A minibinder for an alphaproteobacterial PAS domain-containing protein

This site on a PAS domain-containing protein from Alphaproteobacteria posed a problem of mixed chemistry. A helix and neighboring strands presented nonpolar side chains among charged and polar groups. A binder had to cover the greasy surface without stripping water from polar atoms it could not pair with.

Target sequence: MLSRVQQESTVKKARLLQYWLSLSDDGLPDYRRFNALDIPDLLGDLAVVQVERPGPRFRFRLYGTRVADVRGKDLTGLCVGDPGVFSDDLNRIYLQGYQQVEASGEPVFKIVPYELQRNSVGNYHRLLLPFTDSVRGTGVCDVILLSFESVPLSKT

Starting design, a 67-residue minibinder: EEEEEEEVEELIEEAFQLLIKKARKRKRKRRKKSGGGNKKKAREKVKKEIRRLIKEFEEFIEKLAKQ

All structures and binding outcomes here were predictions drawn from modeled interfaces, not measurements.

At the start, binder helix 1 ran from the target's strand residues F109 and I111, across its L17, to its acidic loop at D25 and D26. Binder helix 2 lay along the target helix from Q7 to Q18. Each step mutated the working design, meaning the best binder so far, and was compared with it.

Step 1. Introduced into the binder, I54→V and E62→S gave a predicted affinity that was conserved. On helix 2, the shorter valine kept contact with target Q18 but no longer reached A14, while position 62 only grazed target Q7 with either side chain. The lost packing apparently mattered little. Neither mutation was kept.

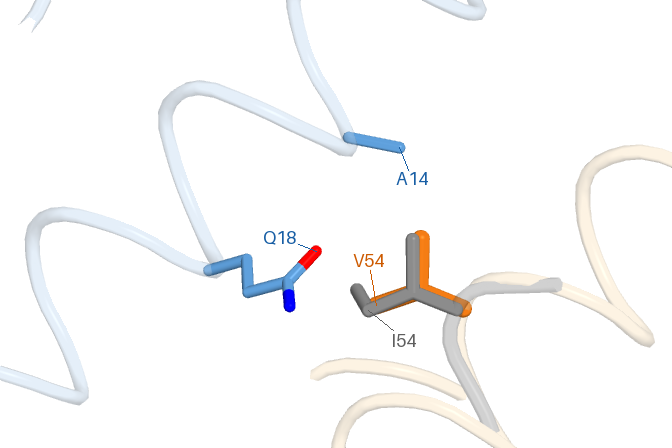
I54→V beside target A14 and Q18, with the old side chain gray, the new one orange and target residues blue. These views use one predicted model apiece and draw its polar contacts as dashes; the discussion ignores those that don't recur across predictions.

Step 2. The I12→Y and R24→F variant's modeled grip on the target was far looser than before. On helix 1, the tyrosine left target I111, reached K13 and H125, and hydrogen-bonded to T10. The phenylalanine stayed against target W20 but lost arginine's salt bridge to E106 and hydrogen bond to the G27 backbone. The binder shifted, and its F16 came away from target A14 and L17. Bulky rings may have unseated the helix, though neither was tested alone. Both were dropped.

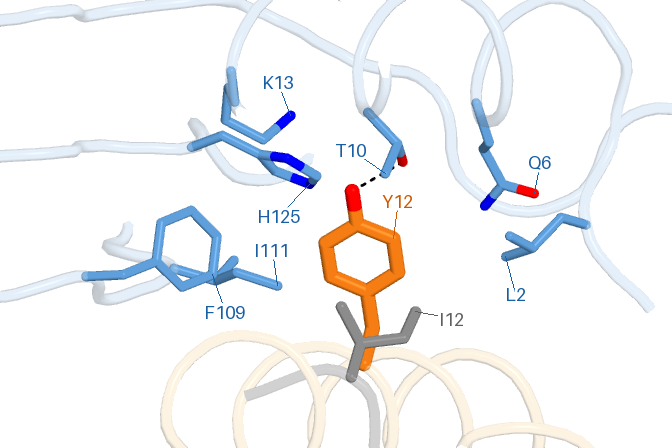
I12→Y among target L2, T10, K13, F109, I111 and H125.

Step 3. Calculations indicated that E5→D and F16→Y strongly disfavored complex formation. Binder F16 had sat between the target's helix and strands, against K13, A14, L17, F109 and L127. Tyrosine hydrogen-bonded to the target K13 backbone but lost both leucines, while binder D5 made only glancing contacts. A hydroxyl in a largely nonpolar pocket was the likelier cause, and the pair was discarded.

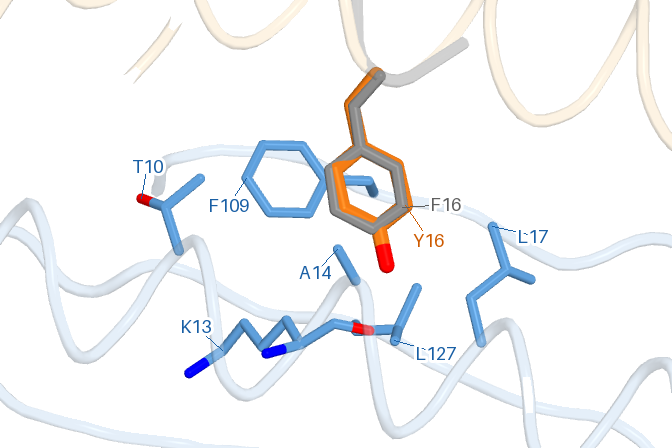
F16→Y with target K13, A14, L17, F109 and L127.

Step 4. For L19→M with I54→F, the affinity prediction was a steep decline from the working design. Binder position 19 moved from target L17 to A14. The phenylalanine spread over target A14, L17, Q18 and L21, and binder E58 lost its salt bridge to target R15. The new side chains may have crowded the same stretch of target helix, so wider contact need not mean better fit. Neither was retained.

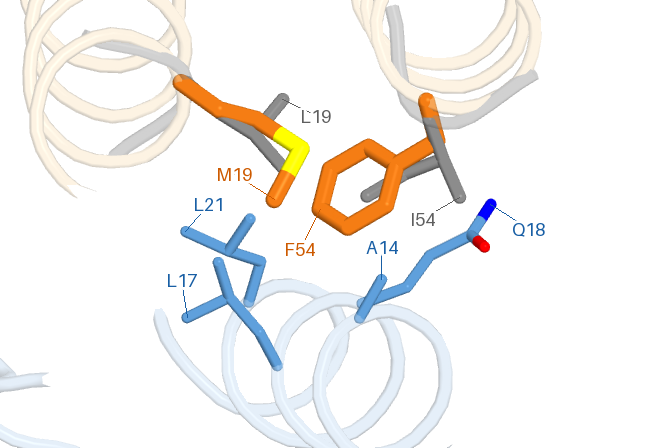
I54→F and L19→M against target A14, L17, Q18 and L21.

Step 5. Binding after R24→L and R51→E was predicted to be stronger. Leucine gave up arginine's polar bonds to target G27 and E106 but rested against W20 and E106. Position 51 still only brushed target Q18, and binder I50 gained contact with target L21. Leucine plausibly suited the tryptophan's nonpolar face, and glutamate may have eased repulsion near target R15, but their contributions were not separated. Both entered the working design.

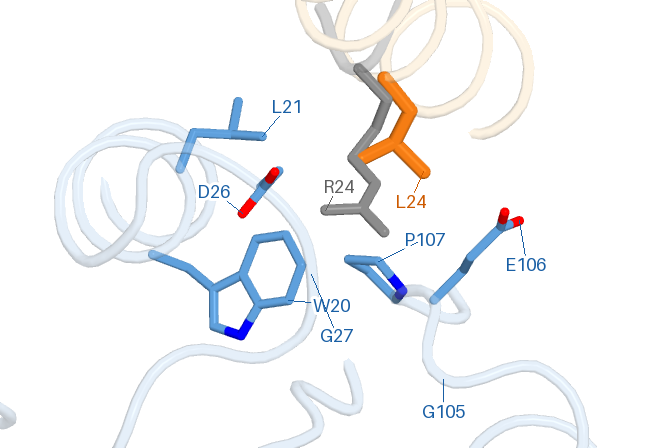
R24→L near target W20, G27, E106 and P107.

Step 6. With E4→M on the binder, computed affinity matched the working design. Neither side chain made lasting contact with the target from this position early in helix 1, so methionine presumably had nothing to bury against. It was not kept.

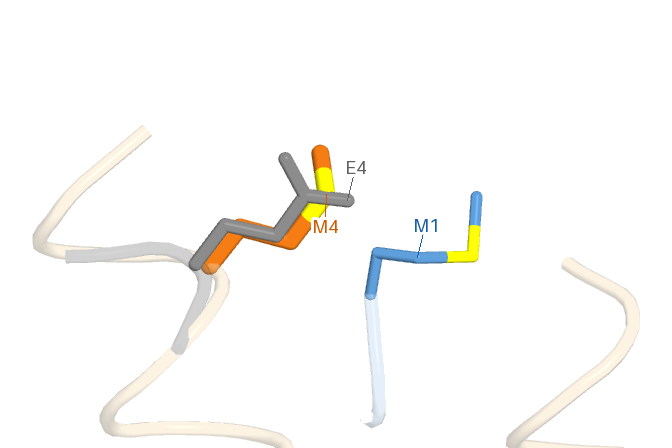
E4→M with target M1.

Step 7. Introducing R31→F improved the predicted affinity. Arginine had formed a salt bridge with target D26, whereas the ring lay against D25. Elsewhere, binder E51 gained a salt bridge to target R15 and a hydrogen bond to Q18, and binder I54 reached target R15, although binder F16 lost target L17. The benefit belonged to this mutation, but could have come from packing on the loop or from the adjustments along helix 2. F31 was carried forward with L24 and E51.

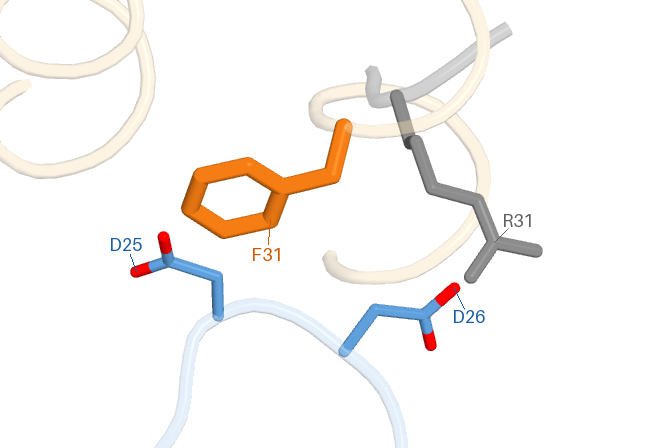
R31→F beside target D25 and D26.

Step 8. The E9→Q and F16→Y variant's predicted grip was looser than before. Glutamine held on to target I111 and N123 but lost the hydrogen bond to Q6. Tyrosine bonded to the backbone of target K13 and A14 and again lost L127. This second setback involving Y16 suggested that the pocket preferred phenylalanine, although tyrosine was never tried alone. Both mutations were dropped.

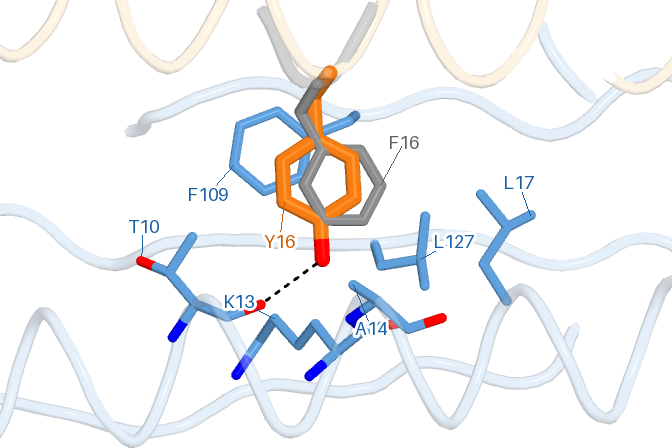
F16→Y amid target T10, K13, A14, F109 and L127.

Step 9. Calculations indicated that E9→D and E51→S were neutral toward complex formation. The shorter aspartate stayed on target I111 without hydrogen-bonding to Q6 or N123, and serine kept the bond to target Q18 but not the salt bridge to R15. Binder I12 and F16 gained target H125 and L17, respectively. Either this packing compensated or the lost polar bonds were worth little. The working design stood.

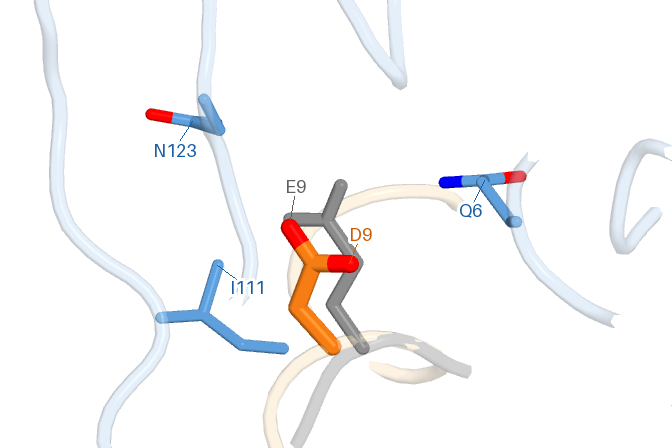
E9→D with target Q6, I111 and N123.

Step 10. For E4→K with I54→V, predicted affinity showed no real departure from the working design. The charge reversal lay outside the interface. Valine kept target A14 and Q18 but lost R15, and binder E51 lost its bonds to target R15 and Q18, again suggesting that they were dispensable. Neither mutation was adopted.

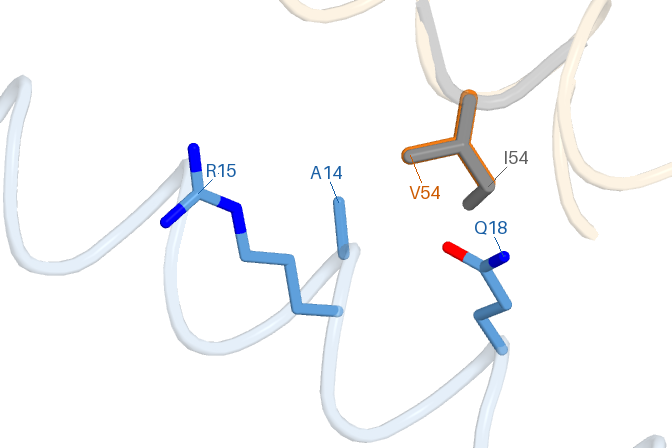
I54→V with target A14, R15 and Q18.

Step 11. Modeled binding after I54→V alone was about the same. Valine touched only target Q18 and binder E51 again lost its bonds, while binder I50 reached target Q18 and binder F16 regained target L17. A smaller branched nonpolar residue thus seemed adequate, but I54 stayed.

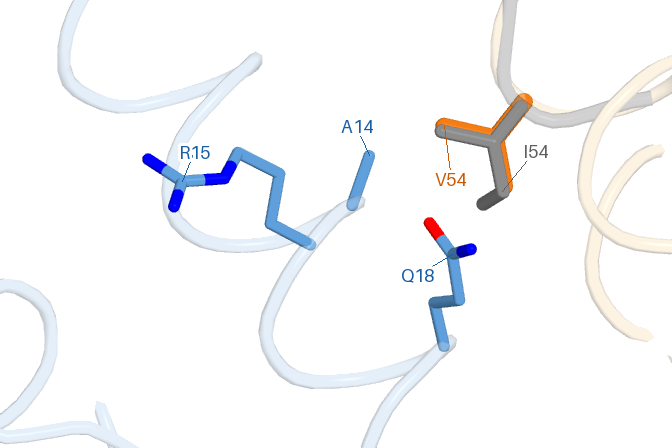
I54→V facing target A14, R15 and Q18.

Step 12. With I61→V on the binder, expected affinity matched the working design. Late in helix 2, valine kept target Q7 and lost T10, while binder F16 picked up target L17. Isoleucine's extra carbon appeared to contribute little here. The mutation was left out.

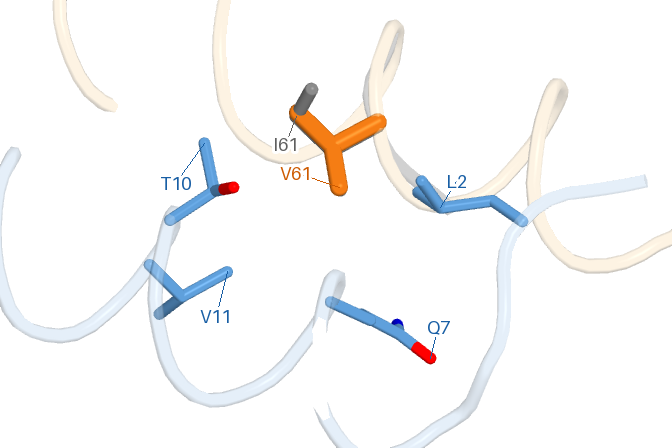
I61→V near target L2, Q7, T10 and V11.

Step 13. Introduced together, R30→F and I50→V conserved the predicted affinity. Valine retained target L21 and added Q18. Position 30 had no persistent target contact before or after, which may explain why a ring there did not repeat the gain at neighboring position 31. Neither was carried forward.

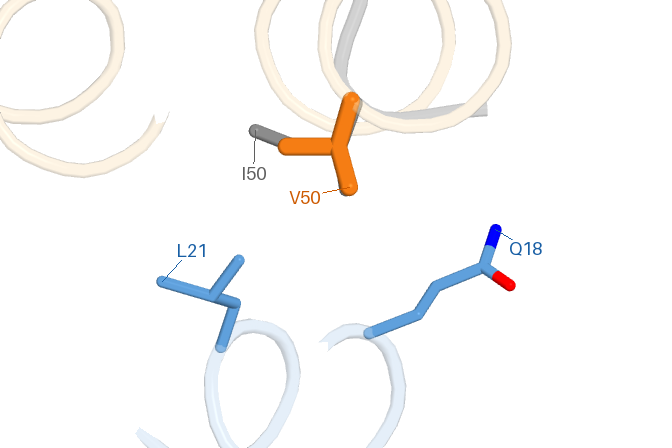
I50→V beside target Q18 and L21.

Step 14. The E5→Y and K39→M variant's computed grip was no tighter or looser than before. Both original residues had only skimmed the target. Tyrosine now lay against target Q6 and K155 and hydrogen-bonded to Q6, while methionine settled on target D25. The contacts did not explain why these additions brought no gain, and both were set aside.

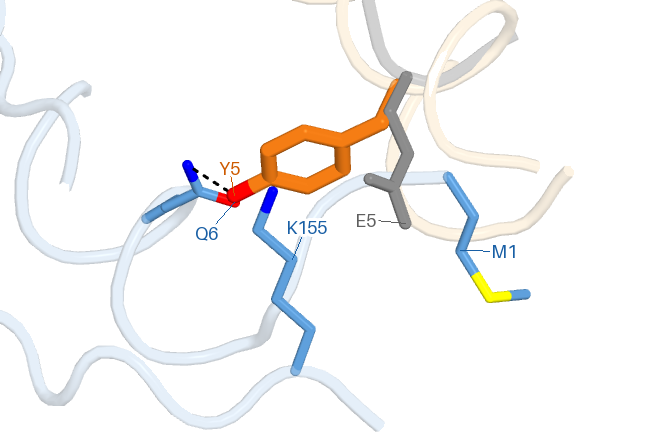
E5→Y with target M1, Q6 and K155.

Step 15. In the calculations, E13→M and I54→N strongly disfavored complex formation. Binder E13 had formed a salt bridge with target K110 and a hydrogen bond to the I111 backbone, whereas methionine merely touched target F109. Asparagine hydrogen-bonded to target Q18 and the A14 backbone, while binder E51 lost its polar bonds. Losing the anchor on the strand, placing an amide in a nonpolar position, or both could have been responsible. The pair was discarded.

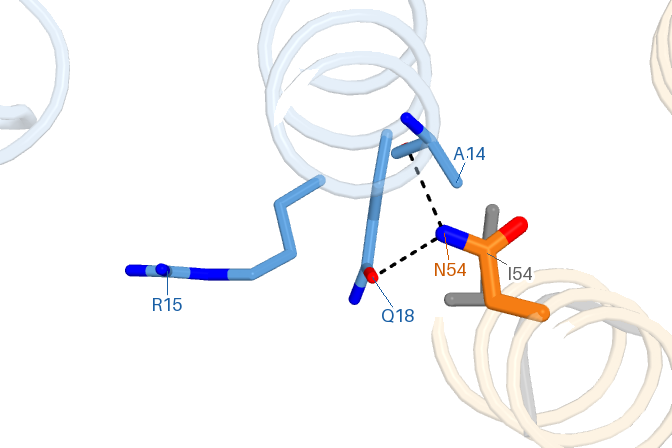
I54→N against target A14, R15 and Q18.

Step 16. For E2→I, the affinity prediction did not depart from the working design. This position at the tip of helix 1 made no stable target contact with either residue, and the mutation was not kept.

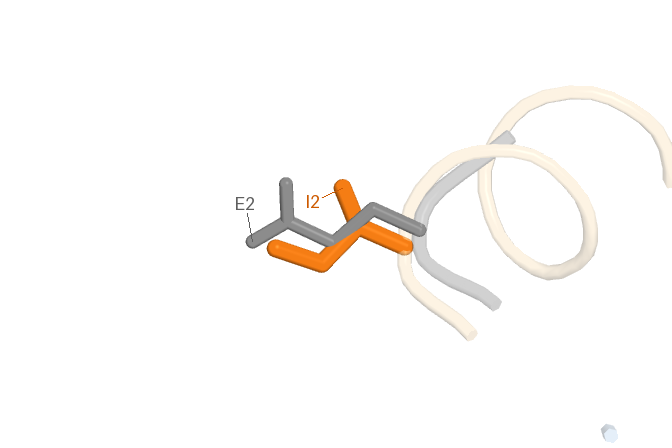
E2→I, with no target residue close enough to be drawn.

The best design overall came from step 7 and carried R24→L, R31→F and R51→E. Its interface was modeled with confidence, and it was predicted to bind far better than the start.

Final sequence: EEEEEEEVEELIEEAFQLLIKKALKRKRKRFKKSGGGNKKKAREKVKKEIERLIKEFEEFIEKLAKQ

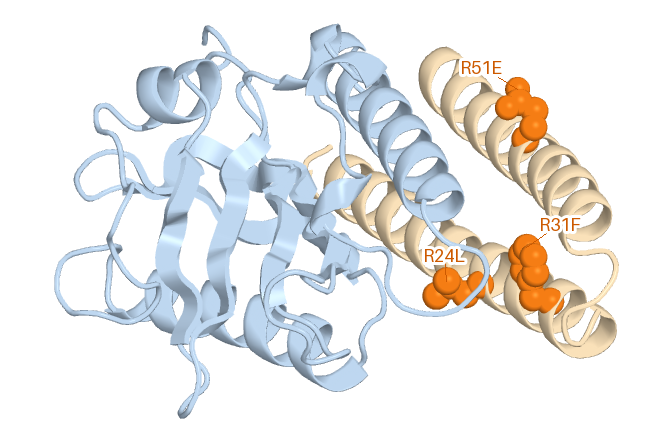
The whole final complex, with the target pale blue, the binder pale orange and the side chains changed by R24→L, R31→F and R51→E as orange spheres.

On binder helix 1, the predictions favored phenylalanine at 16 in the pocket by target F109 and L127, flanked by aliphatic residues at 12, 19 and 20. Binder E13 and Q17 supplied hydrogen bonds to the target's strand backbone, and binder K27, R28 and R43 met its acidic loop and E106, though of these only E13 was varied. The preferred design also set phenylalanine at 31 against target D25 and combined leucine at 24, on target W20, with glutamate at 51, near target R15. On helix 2, either isoleucine or valine served at 50, 54 and 61.

The predictions argued against tyrosine at binder 16 and, on evidence from single paired steps, against Y12 with F24, M19 with F54, and M13 with N54. Changes at binder positions 2, 4, 5, 30 and 39 offered no predicted gain. Overall, the models favored nonpolar side chains sized to fit the center of the site, with polar partners for the target's strand backbone and charged rim.